The target is a Flavobacteriaceae protein of the polyketide cyclase / dehydrase and lipid transport family, with the sequence: MTYTTEIIIDRPREEIIKVFEDSSLLPHWQRGLKRSRVISGKEGEVGSKRKLYISIEGQSIKMTETIIKKNLPEEWHGNYTAKGMESIQKNYFEAIEDHKTKWTSYSEFKFSGFMKLISKLLPDIFKKRSVLVQQDFKAFIEEGKSVKTN

The starting design is a 65-residue minibinder with the sequence: GLTVPELVEALQNPAMFPAAMVFLREKFAEGRKAEGEDDDDEEENSDENVLAALAMTRYLLDLLV

The site includes a hydrophobic, largely helical stretch of the target (Phe114, Met115, Leu117, Ile118, Leu122, Ile125 and Phe126) and its strand residues Ile54, Ile56 and Ile61, with charged side chains nearby. The starting binder meets this surface through helices 2 and 3 and its C-terminal loop. All structures and effects reported here come from computational prediction of the interface, not from measurement. Each mutant is made from, and compared with, the parent sequence, meaning the best binder up to that point.

The substitution p.Phe17Trp changes a helix 2 residue that has no steady target contact. Predicted affinity increases, and the mutant becomes the parent sequence. Trp17 lies against target Glu57 and Gln59, and binder Val8, Asn49 and Arg58 also gain contacts. The larger indole probably reaches a surface that the phenyl ring cannot.

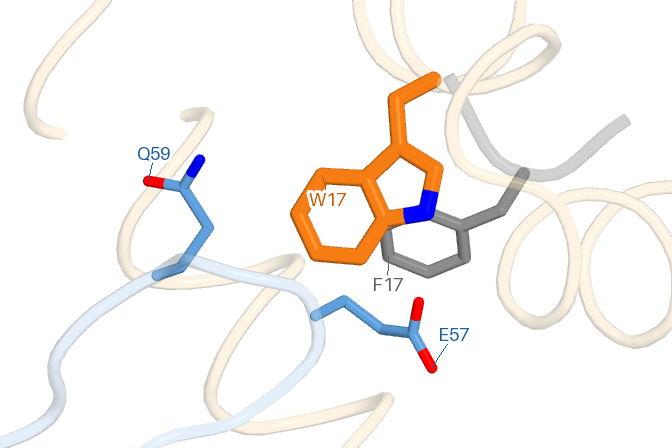
The p.Phe17Trp site is shown with target Glu57 and Gln59, with the old side chain gray, the new one orange and target residues blue. In every panel, a dashed line is a polar contact in that particular model; only those that persist from model to model count as bonds in the text.

Also in helix 2, p.Phe28Tyr adds a hydroxyl to a ring resting on target Gly113 and Phe114. The mutant has similar computed affinity and is not carried forward. Tyr28 keeps both contacts, suggesting that the shared ring does the work.

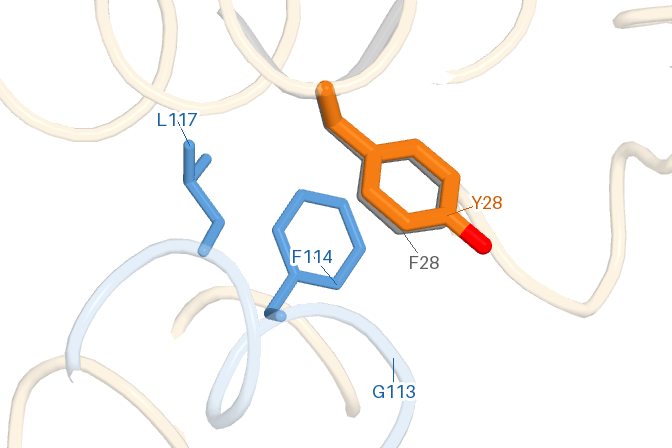
The p.Phe28Tyr site is shown with target Gly113, Phe114 and Leu117.

The loop substitution p.Glu44Leu replaces a residue that grazes target Gly113 and Phe114. It yields a binder predicted to match the parent sequence, which stays in place. Leu44 only brushes target Phe114, probably burying too little surface to benefit from its hydrophobicity.

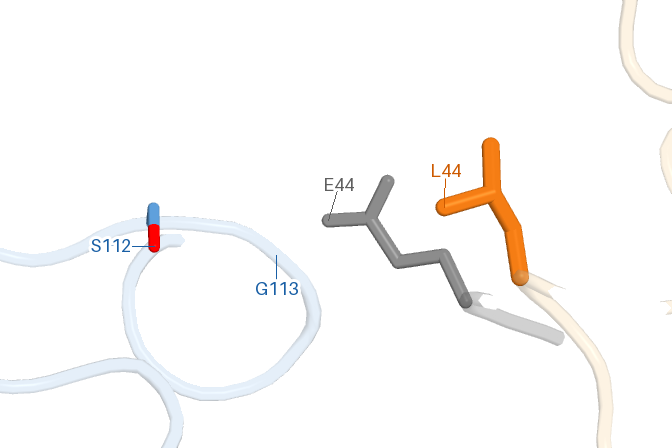
The p.Glu44Leu site is shown with target Ser112 and Gly113.

One mutant combines p.Leu24Arg in helix 2 with p.Ala53Val and p.Arg58Ile in helix 3. Leu24 contacts target Phe114 and Ile118, Ala53 meets target Phe114, and Arg58 lies against target Ile56 and forms a salt bridge with Glu57. Predicted affinity decreases sharply, and the mutant is dropped. It cannot be placed reliably on the target. A buried charge, crowding and loss of the salt bridge are all plausible causes, but none is isolated.

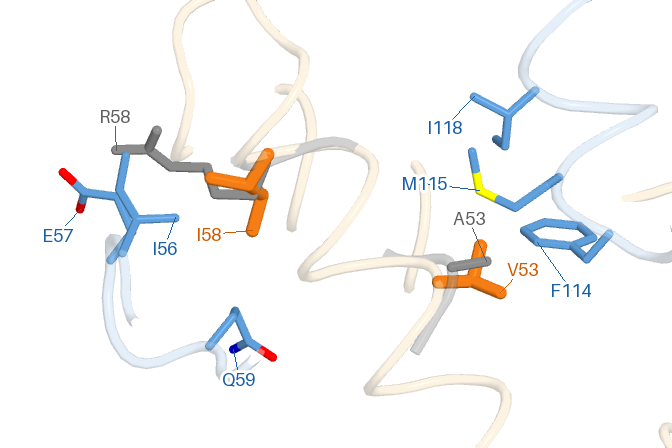
The p.Arg58Ile and p.Ala53Val sites are shown with target Ile56, Glu57, Gln59, Phe114, Met115 and Ile118.

In helix 2, p.Arg25Tyr replaces an arginine in marginal contact with target Phe114. The mutant has lower modelled affinity and is set aside. Tyr25 finds no steady partner. Binder Leu54 gains a contact while Val8, Trp17 and Leu24 each lose one, so the cost may be indirect.

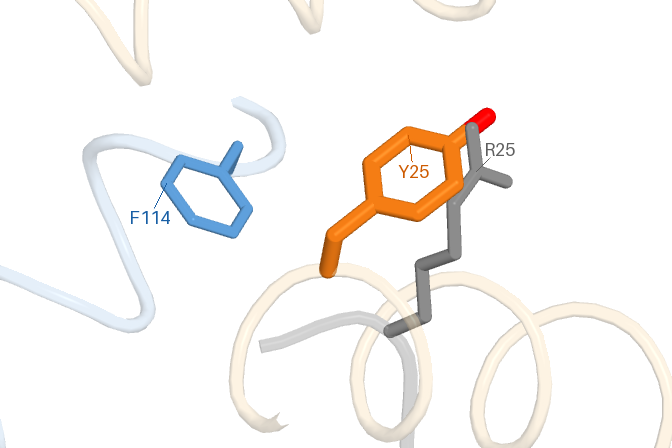
The p.Arg25Tyr site is shown with target Phe114.

In the C-terminal loop, p.Leu63Tyr replaces a leucine lying against target Lys128, Arg129 and Leu132. It yields a binder predicted to be much tighter, which becomes the parent sequence. Tyr63 only skims target Leu132 and Val133, but the pose shifts: binder Leu7 meets target Leu121 and Leu122, and binder Leu11 meets target Ile125. This recruitment of helix 1 may outweigh the contacts lost by binder Trp17, Glu35 and Thr57.

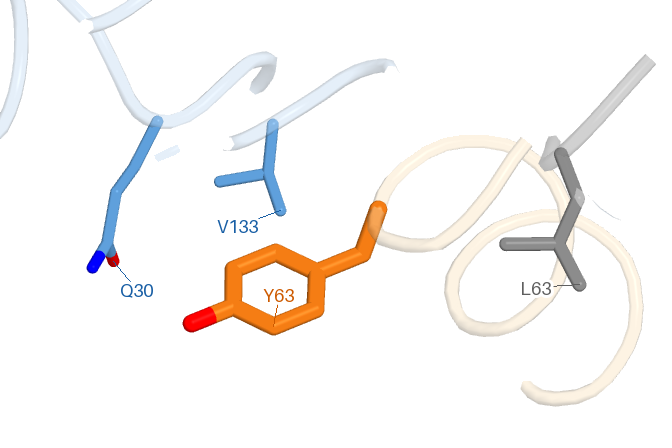
The p.Leu63Tyr site is shown with target Gln30 and Val133.

In helix 1, p.Leu7Tyr changes the leucine now touching target Leu121 and Leu122. Computed affinity decreases greatly, and the leucine is kept. Tyr7 contacts target Leu122 and Ile125, while binder Leu11 loses target Ile125 and binder Leu24 loses target Phe114. A bulky ring with a polar tip may fit this nonpolar patch poorly.

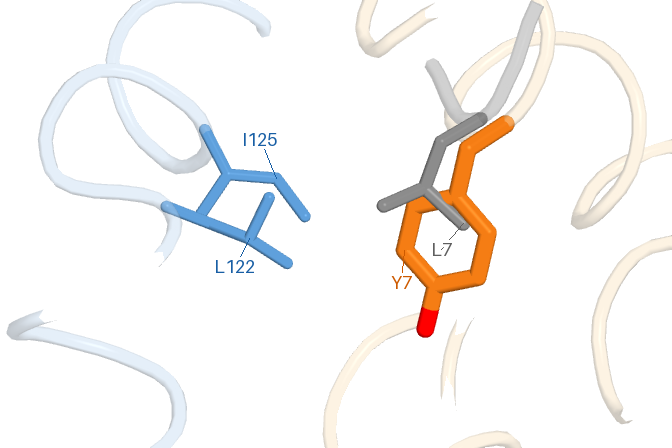
The p.Leu7Tyr site is shown with target Leu122 and Ile125.

In helix 3, p.Asn49Tyr replaces a residue that hydrogen-bonds to target Lys83 and touches Phe114. The mutant has much lower predicted affinity and is dropped. Tyr49 touches both residues without the hydrogen bond, and the pose shifts, removing the contacts of binder Leu7 and Leu11. The added bulk probably displaces the binder.

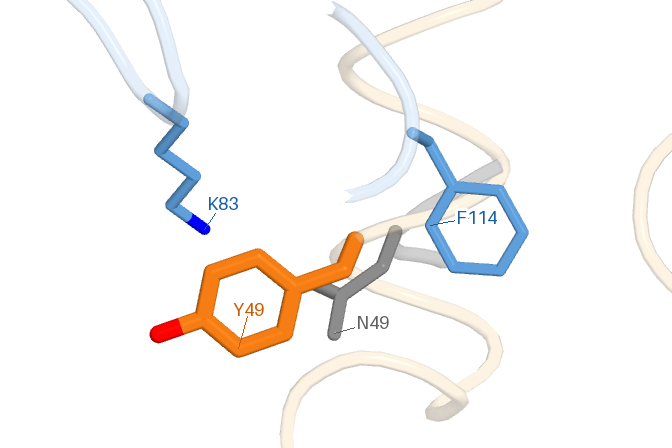
The p.Asn49Tyr site is shown with target Lys83 and Phe114.

The substitution p.Tyr63Phe removes the hydroxyl from the loop residue skimming target Leu132 and Val133. It yields a binder predicted to be looser, so tyrosine stays. Phe63 settles against target Ile125, Lys128 and Leu132, but binder Leu7 and Leu11 lose their contacts as the pose shifts. The hydroxyl appears to matter, although no direct bond explains why.

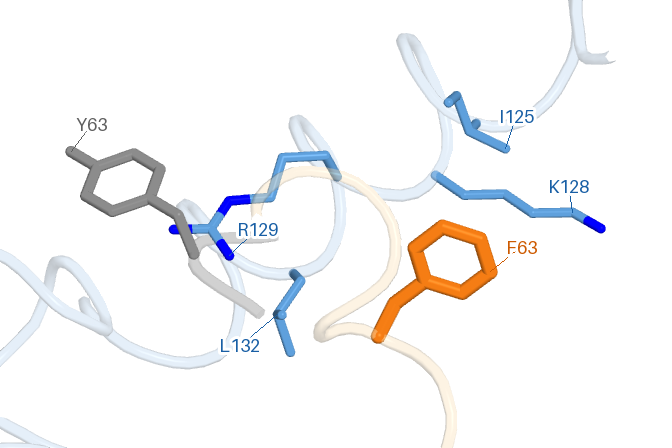
The p.Tyr63Phe site is shown with target Ile125, Lys128, Arg129 and Leu132.

The substitution p.Asp39Glu lengthens a loop residue with no steady target contact. Predicted affinity is maintained, and the parent sequence is unchanged. Glu39 also lacks a partner, consistent with a conservative change outside the interface.

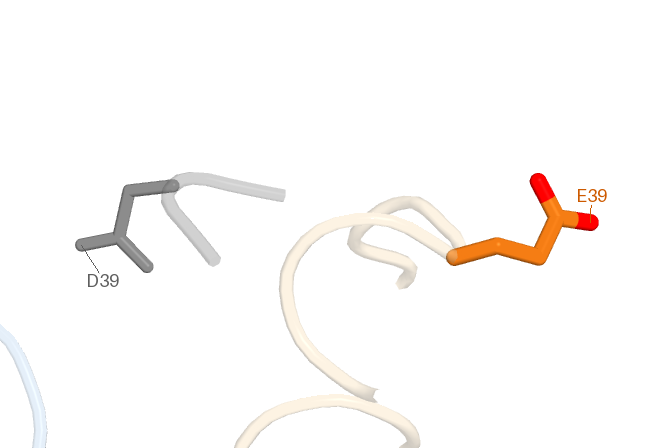
The p.Asp39Glu site is shown, with no target residue close enough to draw.

Another mutant combines p.Leu7Phe in helix 1 with p.Phe28Tyr and p.Gly31Met in helix 2. Leu7 touches target Leu121 and Leu122, Phe28 touches target Gly113, Phe114 and Leu117, and Gly31 has no steady contact. The mutant has higher computed affinity and becomes the parent sequence. In a shifted pose, Phe7 meets target Ile118 and Leu122, Tyr28 keeps the same partners, and Met31 reaches target Lys116, Leu117 and Lys120. Some contacts are lost, including the hydrogen bond from binder Asn49. Because p.Phe28Tyr alone is neutral in an earlier parent sequence, new packing at position 7 or 31 is the likelier cause, though neither is isolated.

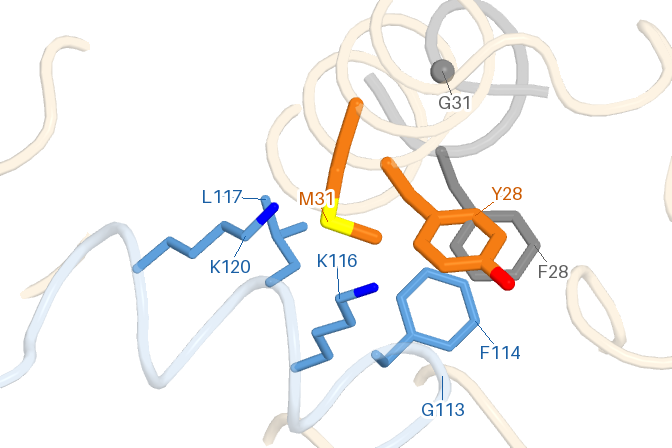
The p.Phe28Tyr and p.Gly31Met sites are shown with target Gly113, Phe114, Lys116, Leu117 and Lys120.

In helix 3, p.Met56Val shortens a side chain nestled among target Met63, Met85 and Met115. It yields a binder expected to be looser, and methionine is retained. Val56 no longer reaches target Met63, and binder Tyr59 loses both that residue and a backbone hydrogen bond to target Arg129. A long, flexible chain probably fills this cluster better than a branched one.

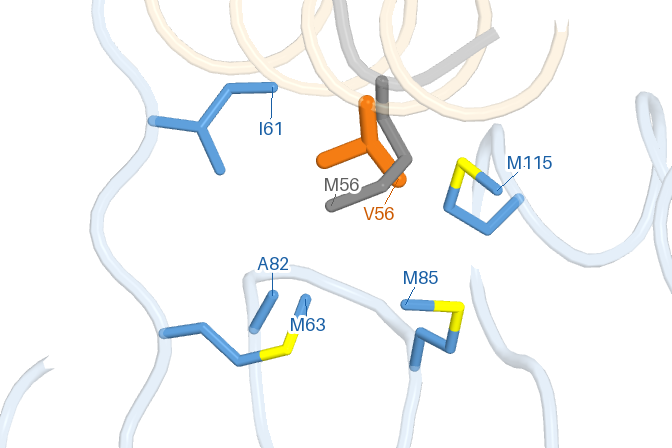
The p.Met56Val site is shown with target Ile61, Met63, Ala82, Met85 and Met115.

The helix 2 substitutions p.Lys27Arg and p.Met31Arg come together with p.Val50Trp in helix 3. Lys27 lies along target Leu117 and Leu121, Met31 along target Lys116, Leu117 and Lys120, and Val50 against target Phe114. Modelled affinity decreases steeply, and the parent sequence stands. The pose shifts, Arg27 loses target Leu121, Arg31 sits near both target lysines, and Trp50 extends to target Leu117. Charge repulsion and added bulk may both contribute, and helix 1 also loses contacts.

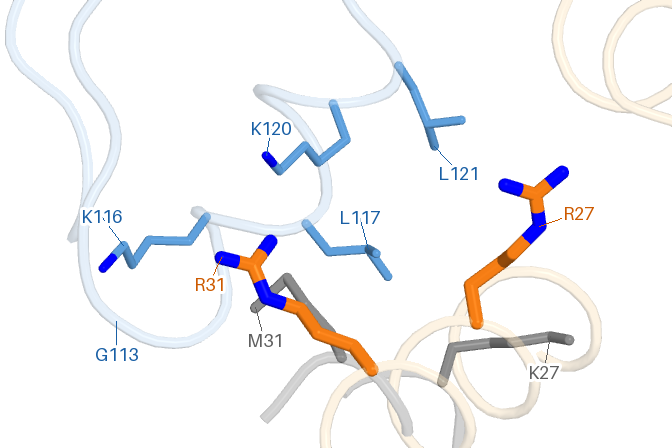
The p.Met31Arg and p.Lys27Arg sites are shown with target Gly113, Lys116, Leu117, Lys120 and Leu121.

The loop substitution p.Asn45Glu is combined with p.Met56Ile and p.Leu61Ile in helix 3. Asn45 grazes target Phe114, Met56 occupies the target's methionine cluster, and Leu61 touches target Ile125. The mutant has far lower predicted affinity and is not kept. Glu45 rests on target Phe114 and binder Ile61 retains its partner, but Ile56 trades target Met63 and Met85 for target Ile61. As with valine, branching at position 56 may be unfavorable, although the three effects cannot be separated.

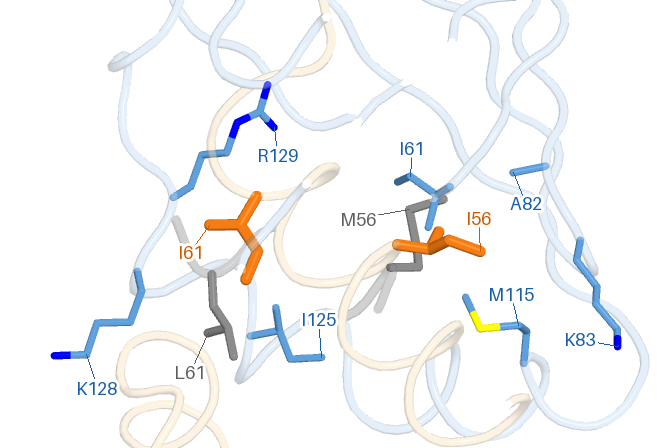
The p.Met56Ile and p.Leu61Ile sites are shown with target residues including Ile61, Met115 and Ile125.

The substitution p.Glu44Ala trims a loop residue that now touches target Phe114 and hydrogen-bonds to its backbone. It yields a binder computed to be equivalent to the parent sequence, which is retained. Ala44 makes only slight contact, but binder Asn49 regains target Lys83 and Phe114, which may compensate.

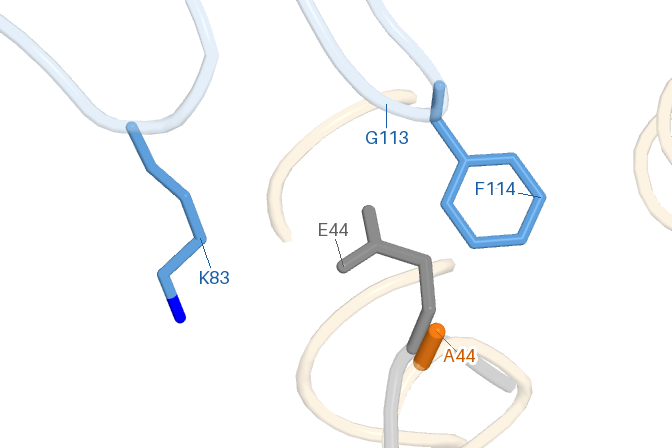
The p.Glu44Ala site is shown with target Lys83, Gly113 and Phe114.

In helix 3, p.Asn49Leu, p.Val50Ser and p.Ala53Leu are made together. Asn49 lightly touches target Lys83 and Phe114, while Val50 and Ala53 both sit against that phenylalanine. Predicted affinity decreases greatly, and the mutant is dropped. Leu49 and Ser50 have no steady contacts, whereas Leu53 meets target Phe114 and Met115. Lost nonpolar contact at position 50 and crowding at 53 are possible causes, neither tested alone.

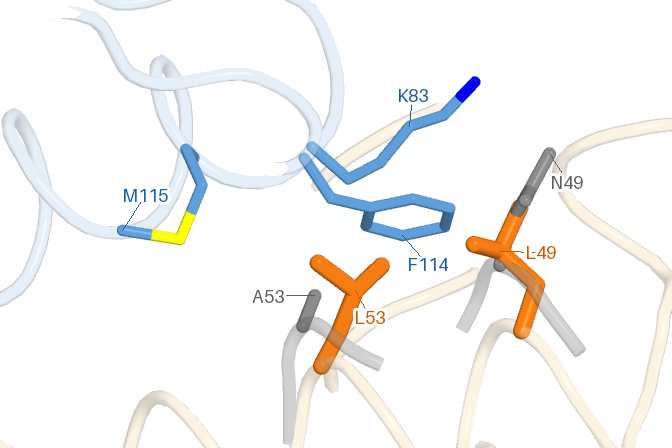
The p.Ala53Leu and p.Asn49Leu sites are shown with target Lys83, Phe114 and Met115.

The best design in the series carries p.Leu7Phe, p.Phe17Trp, p.Phe28Tyr, p.Gly31Met and p.Leu63Tyr. Its interface is confidently modelled, and its predicted affinity is far above that of the starting design. Its sequence is: GLTVPEFVEALQNPAMWPAAMVFLREKYAEMRKAEGEDDDDEEENSDENVLAALAMTRYLLDYLV

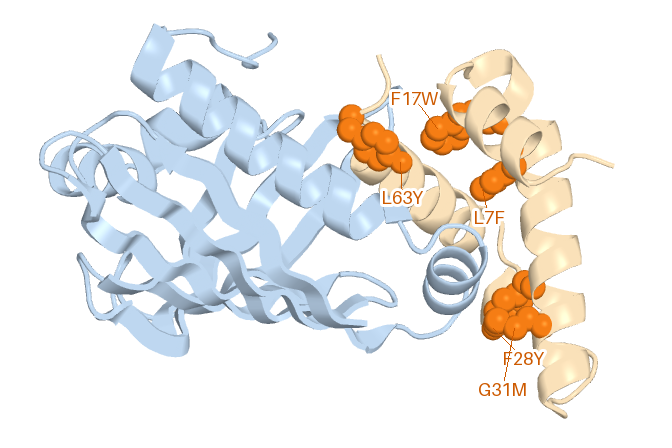
The final complex is shown with the target pale blue, the binder pale orange and side chains that differ from the start as orange spheres.

Overall, the predictions favor broad nonpolar coverage of the target's helical face. Binder Leu24, Val50, a small Ala53 and either Phe or Tyr at position 28 surround target Phe114, while binder Phe7, Met31, Leu60 and Leu61 extend the coverage. Support for most of these comes from contacts or combined substitutions. Single substitutions favor tryptophan over phenylalanine at binder position 17, flexible methionine over valine at 56, and tyrosine over leucine or phenylalanine at 63. Binder Tyr59 lies on the target's strands and hydrogen-bonds to target Arg129. Salt bridges join binder Glu35 to target Lys116 and Lys120, binder Arg58 to target Glu57, and binder Asp62 to target Arg129.

Binder positions 39 and 44 tolerate the changes tried. The predictions disfavor tyrosine at 7, 25 and 49 and branched residues at 56. More tentatively, they argue against arginine at 24 or 31, a polar or bulky residue at 50, and enlargement at 53.